The target is the type VI secretion system lipoprotein TssJ from a Rhodocyclaceae bacterium.

Target sequence: MSAFIPSRRNTLSALLCAAVLAVTGCSSTPDPTVVAATIQAEENLNPDATGRPSPLVIRVYELKALSSFKDADFFSLWDSDQQTLGADLVSREEMVLRPGDTNSVQRITKSDTRFIGVVAAYRDLERAVWRASMPVTPEKTTAMNVKLDDRSVTITGGVQ

Starting minibinder sequence: MSLVEKMRKLLEELKEKYGFSLEELEDGDIYFFKIENKKRTATLIVDLKDNEAYVAGYSTDPIKNFDELEKELEKILKKFK

In silico complex, binder last:
Amino acid sequence: MSAFIPSRRNTLSALLCAAVLAVTGCSSTPDPTVVAATIQAEENLNPDATGRPSPLVIRVYELKALSSFKDADFFSLWDSDQQTLGADLVSREEMVLRPGDTNSVQRITKSDTRFIGVVAAYRDLERAVWRASMPVTPEKTTAMNVKLDDRSVTITGGVQ
Amino acid sequence: MSLVEKMRKLLEELKEKYGFSLEELEDGDIYFFKIENKKRTATLIVDLKDNEAYVAGYSTDPIKNFDELEKELEKILKKFK
Repeated sequence: MSAFIPSRRNTLSALLCAAVLAVTGCSSTPDPTVVAATIQAEENLNPDATGRPSPLVIRVYELKALSSFKDADFFSLWDSDQQTLGADLVSREEMVLRPGDTNSVQRITKSDTRFIGVVAAYRDLERAVWRASMPVTPEKTTAMNVKLDDRSVTITGGVQ
Repeated sequence: MSLVEKMRKLLEELKEKYGFSLEELEDGDIYFFKIENKKRTATLIVDLKDNEAYVAGYSTDPIKNFDELEKELEKILKKFK
């Protein structure tokens, strides 16, 4: 008389094989998101009331979305950017440009950055195009040319 | 006293009255002063080459008179309260 006891070790072995496959799973690290910007200020930059060029302060924003950035008036953005941009704001940087300056910068952005926004504090705001933006492609390098002329900021470029 | 020294002195005197932090940066002939609290930021530029100042985004006229600069700064700082 023999009692046959079904082996439960076969079910445990199947579970261990699945666990071994899970342990050998790959991890991937996303490529960094990079912005490579050339910032060019024209010789006739930001003229005062006498027509003489002057230094210009700009802010460069990393943004998740553009709606708050594009909807704001200048002073709500310039005076209170954290409050105005709210959750859209990822990061900001401020710099001063002289007439005729050319600067090249390269930055690894935050992973949730989708746009670069530039605000230029032109003295003649009524005639200025003081705001520009451009999308950033995640996990790629985006090349940008930021041009500041007498009263306008523009951004051109794309994925490298 | 230079325009930069006058501006620095004025801003240090006003820090407690208006409740802002102050950062000063120099880049060649350009000095800038960033004033900031939790809600607002303003940037003041002093250009030593032309011996003039302005508040970024607020005026097209060069400000060479310190009394005018103080007046314009006080208008902006009222927003910091």

All structures and effects on binding described here are computed predictions, not laboratory measurements.

## Mutant 1: T41S and D50E

Problem: What do two conservative substitutions, T41S in the binder's third strand and D50E in a loop, do?

Solution: The pair is predicted to be beneficial and becomes the parent for further mutants. The starting design cannot be placed reliably on TssJ. Now S41 hydrogen-bonds to target R59 and pairs backbones with target D79, while E50 forms a salt bridge with target R52. Either substitution could be responsible.

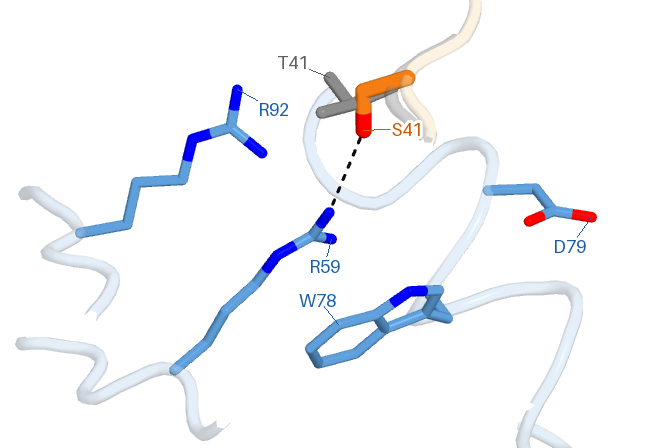
T41S beside target R59, W78, D79 and R92, with the old side chain gray, the new one orange and target residues blue. These views use one predicted model apiece and draw its polar contacts as dashes; only those that persist from model to model count as bonds in the text.

## Mutant 2: D61E

Problem: What happens when D61E lengthens an acidic side chain in a binder loop?

Solution: It is computed to be unfavorable, so the parent stays. D61 only grazes target A49 and R123, yet with glutamate the binder's placement becomes uncertain. Such faint contacts do not explain why.

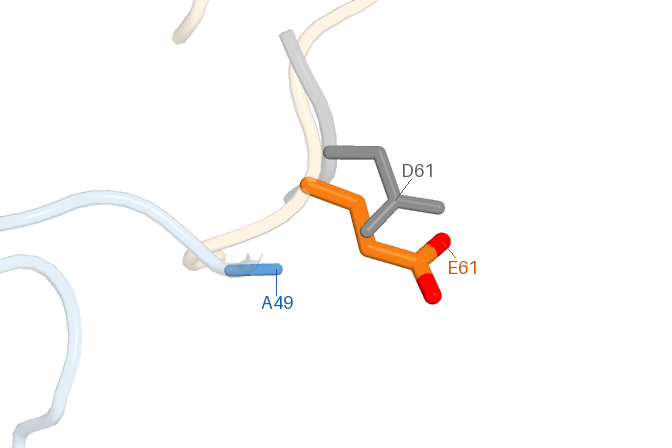
D61E beside target A49.

## Mutant 3: T43S and T60L

Problem: How does the binder fare with T43S in strand three and T60L in a loop?

Solution: This mutant is predicted to be strongly beneficial and is the new parent. S43 keeps threonine's hydrogen bond to target E94 but leaves target V57. Where T60 only brushed target R123, L60 rests against target D48, A49, R123 and D124, and its backbone bonds to that of A49.

Elsewhere, binder F32 gains contact with target V57 and E94, and binder K34 forms a salt bridge with E94, while binder D29 loses one with target R98. The better-seated loop may help, but neither substitution is tested alone.

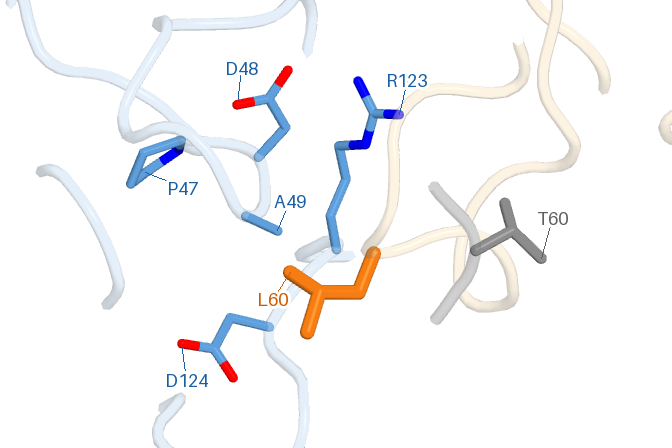
T60L among target P47, D48, A49, R123 and D124.

## Mutant 4: I30Q

Problem: Does a polar side chain suit the binder's second strand, as in I30Q?

Solution: The substitution is predicted to be deleterious and is dropped. I30 lies against target P55 and R98, whereas glutamine keeps only P55. Despite new contacts elsewhere, binder D27 loses its backbone hydrogen bond with R98, and binder F32 loses some packing. A hydrophobic side chain probably steadies this region.

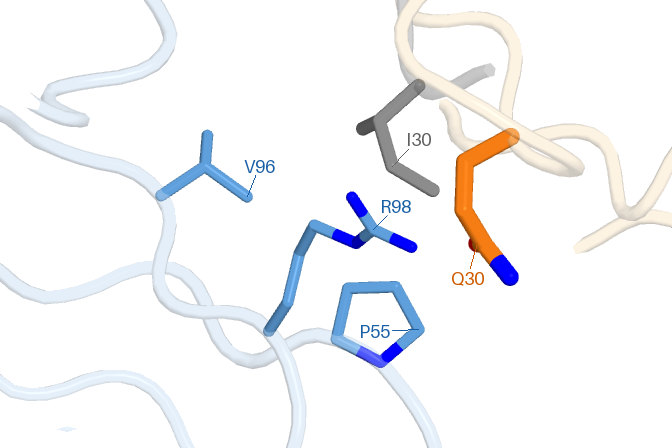
I30Q near target P55, V96 and R98.

## Mutant 5: K34W

Problem: What if K34W puts a large aromatic ring on the same strand?

Solution: The result is computed to be strongly unfavorable, and lysine stays. Tryptophan contacts target R92 and E94, removing a like-charge pairing with the first and a salt bridge with the second. Binder S59 and L60 also lose contacts, suggesting that the bulk shifts the binder.

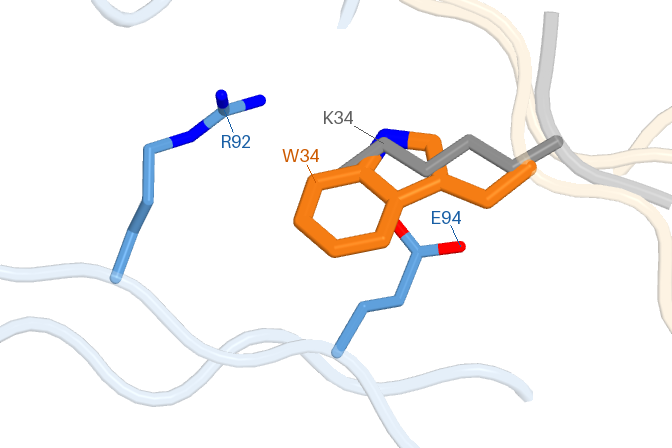
K34W beside target R92 and E94.

## Mutant 6: I45N

Problem: How does I45N, an amide in the binder's third strand, play out?

Solution: It is predicted to be severely deleterious and is discarded. I45 sits against target V57 and V96, and with asparagine no dependable binding arrangement emerges. These valines likely need a nonpolar partner, since their side chains offer an amide no hydrogen bonds.

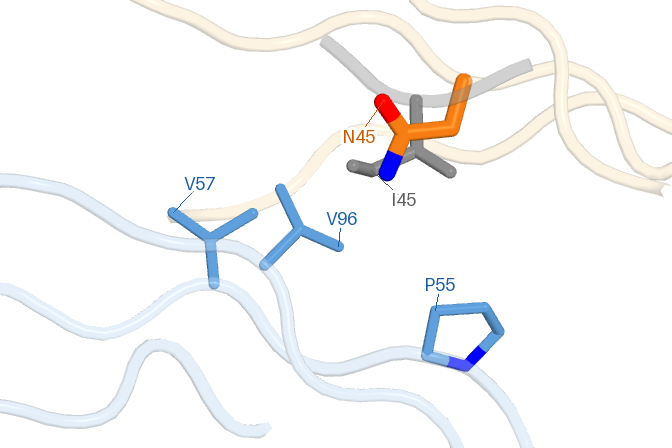
I45N near target P55, V57 and V96.

## Mutant 7: L25S and G57P

Problem: What comes of combining L25S in the binder's first strand with G57P in a loop?

Solution: Together they are computed to be highly unfavorable, and neither is kept. Proline presses against target F74, F75, W78 and A121, a patch glycine only skimmed, but the salt bridges from binder K34 and E52 to target E94 and R123 vanish. Position 25 has no lasting target contact either way. Proline may strain the loop, or serine may weaken the fold.

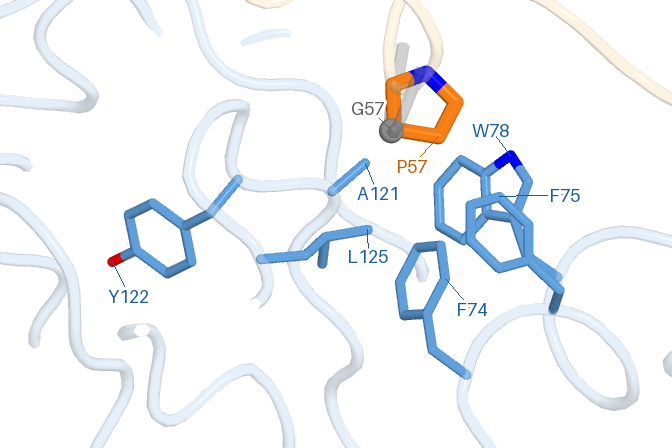
G57P among target F74, F75, W78, A121, Y122 and L125.

## Mutant 8: R40E

Problem: What does the charge reversal R40E do in the binder's third strand?

Solution: R40E is predicted to be strongly deleterious, leaving the parent unchanged. Arginine hydrogen-bonds to target S80, while glutamate hardly reaches target D79 and S80. Binder K34 also loses its salt bridge. Repulsion from D79 is a plausible cause.

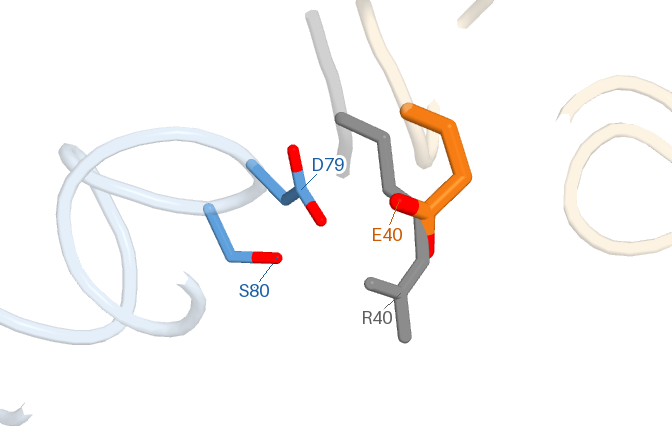
R40E beside target D79 and S80.

## Mutant 9: D27E

Problem: Does the extra length of D27E matter in the binder's first strand?

Solution: The longer acid is computed to be unfavorable and is set aside. D27 holds target R98 through a salt bridge and a backbone hydrogen bond. Glutamate makes only glancing contact, and binder I30 loses R98 too. The geometry apparently matters as well as the charge.

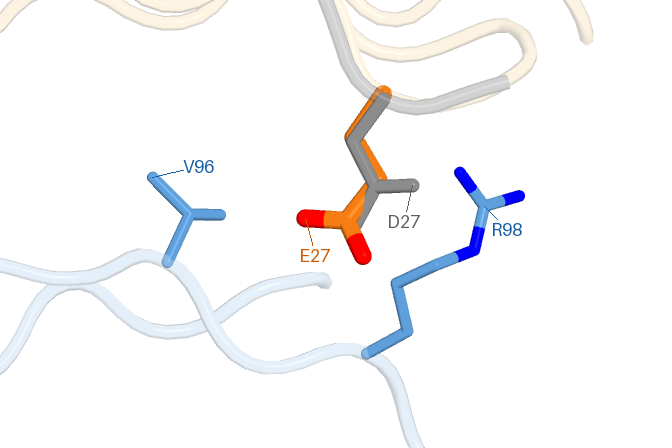
D27E near target V96 and R98.

## Mutant 10: E36R and L60A

Problem: How does the binder respond to E36R in strand two plus L60A in a loop?

Solution: The combination is predicted to be roughly neutral, and the parent stays. R36 replaces a salt bridge to target R92 with contact between like charges. A60 gives up leucine's packing but makes a backbone hydrogen bond with target R123. New contacts from binder F32, K34 and R40 may offset the losses.

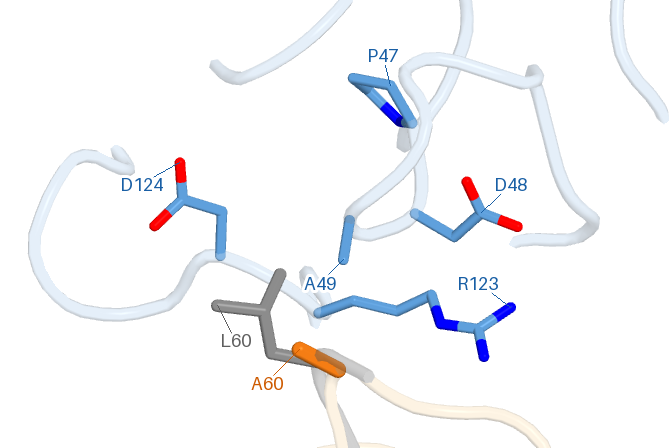
L60A among target P47, D48, A49, R123 and D124.

## Mutant 11: R40Y

Problem: What about R40Y, an uncharged aromatic in the binder's third strand?

Solution: Tyrosine is computed to be favorable and joins the parent. The hydrogen bond to target S80 gives way to light contact with target D79, which does not readily explain the gain. Alongside R40E, it suggests that this position needs no positive charge but tolerates a negative one poorly.

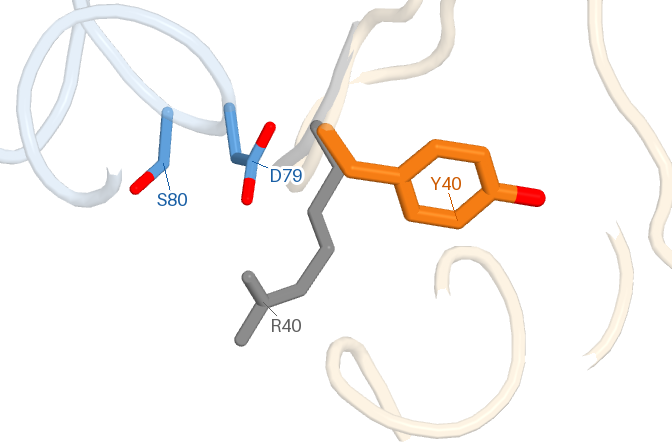
R40Y beside target D79 and S80.

## Mutant 12: F32H

Problem: What follows when F32H puts a polar ring on the binder's second strand?

Solution: This substitution is predicted to be beneficial and is carried forward. Phenylalanine lies against target V57, E94 and V96. Histidine contacts target E94, M95 and V96 and adds a hydrogen bond to E94. That bond may outweigh the loss of binder K34's salt bridge to the same residue.

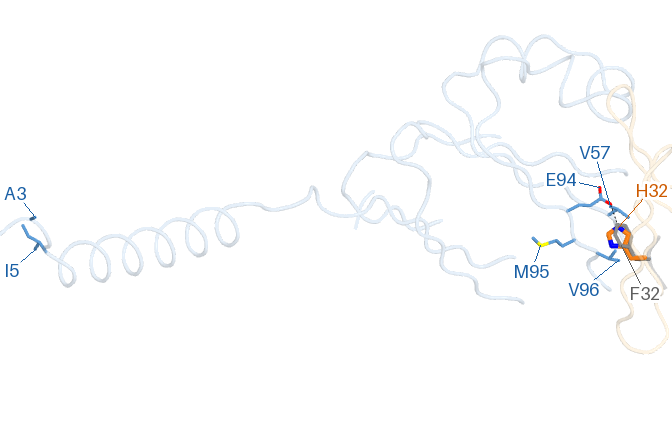
F32H among target A3, I5, V57, E94, M95 and V96.

## Mutant 13: K39R and A56G

Problem: What is the effect of two binder loop substitutions, K39R and A56G?

Solution: They are computed to be strongly unfavorable, and both are dropped. R39 makes a backbone hydrogen bond with target S80, which lysine only brushed, while G56 loses alanine's contact with target V57. Binder Y58 shifts toward target F74, W78 and A121, and binder E52 and Y54 lose polar bonds. Glycine may loosen the loop, though its effect is not isolated.

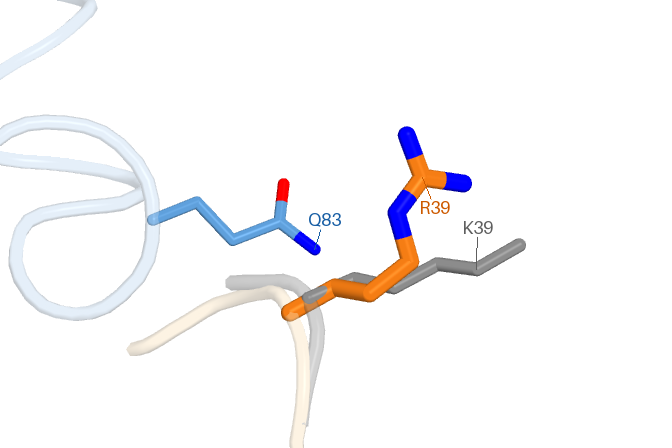
K39R beside target Q83.

## Mutant 14: F80K

Problem: Does F80K, in the binder's second helix, make a difference?

Solution: Lysine is predicted to be deleterious, so phenylalanine remains. Neither residue consistently touches the target, leaving no direct explanation. F80 may support the binder's fold, and binder P62 does lose contact with target T50.

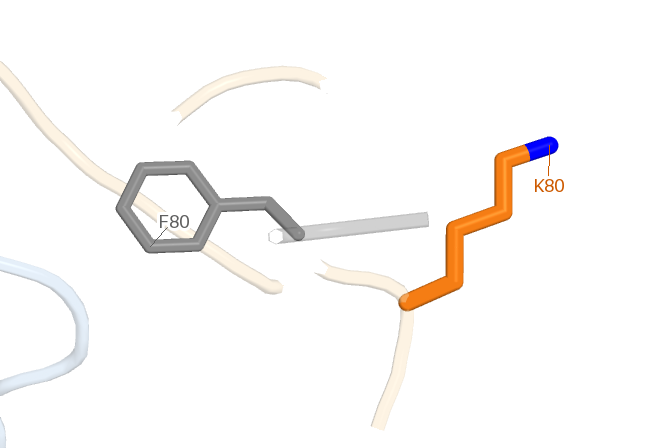
F80K, with the old binder laid onto the new pose and no target residue close enough to draw.

## Mutant 15: I30W and K34S

Problem: What if I30W enlarges one side chain on the binder's second strand while K34S shrinks another?

Solution: The pair is computed to be unfavorable and is not adopted. W30 keeps isoleucine's contacts with target P55 and R98, but S34 scarcely reaches target E94, which lysine lay against. Binder E52 also loses its salt bridge with target R123. The cost could come from either substitution.

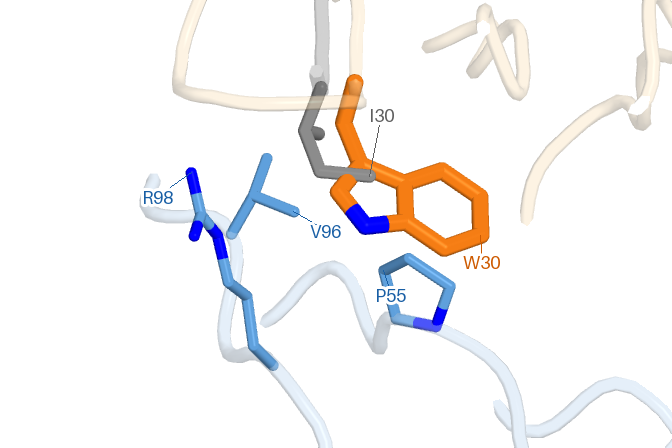
I30W near target P55, V96 and R98.

## What TssJ wants from a binder

The best design carries F32H, R40Y, T41S, T43S, D50E and T60L. It is computed to be far more favorable than the start, with a confidently predicted interface.

Final sequence: MSLVEKMRKLLEELKEKYGFSLEELEDGDIYHFKIENKKYSASLIVDLKENEAYVAGYSLDPIKNFDELEKELEKILKKFK

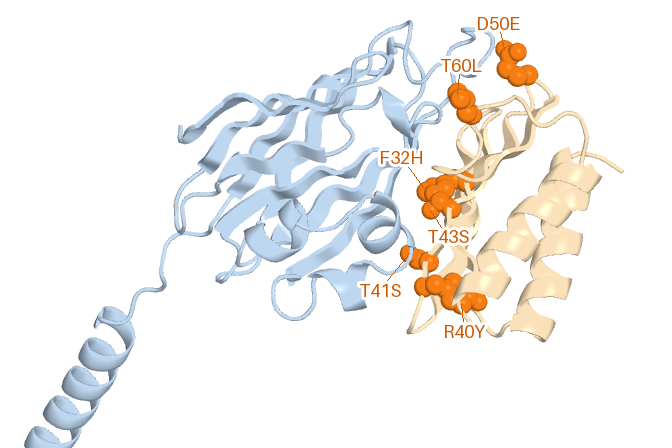
The final complex, with the target pale blue, the binder pale orange and side chains that differ from the start as orange spheres.

The predictions favor nonpolar side chains over target P55, V57 and V96, supplied by binder I30, I45 and A56. Beside them belong compact hydrogen-bonding groups: binder H32 and S43 for target E94, and binder S41 for target R59 and R92.

Around this center, binder acids D27, E36, E50 and E52 meet target R98, R92, R52 and R123, respectively, with aspartate preferred at 27. Binder Y40 and Y58 rest against target D79. Binder L60 covers target D48, A49 and R123, although replacing it together with E36 is predicted to be neutral.

The predictions disfavor amides at binder positions 30 and 45, tryptophan at 34, glutamate at 40 or 61, and lysine at 80, even though that last position lies away from the interface.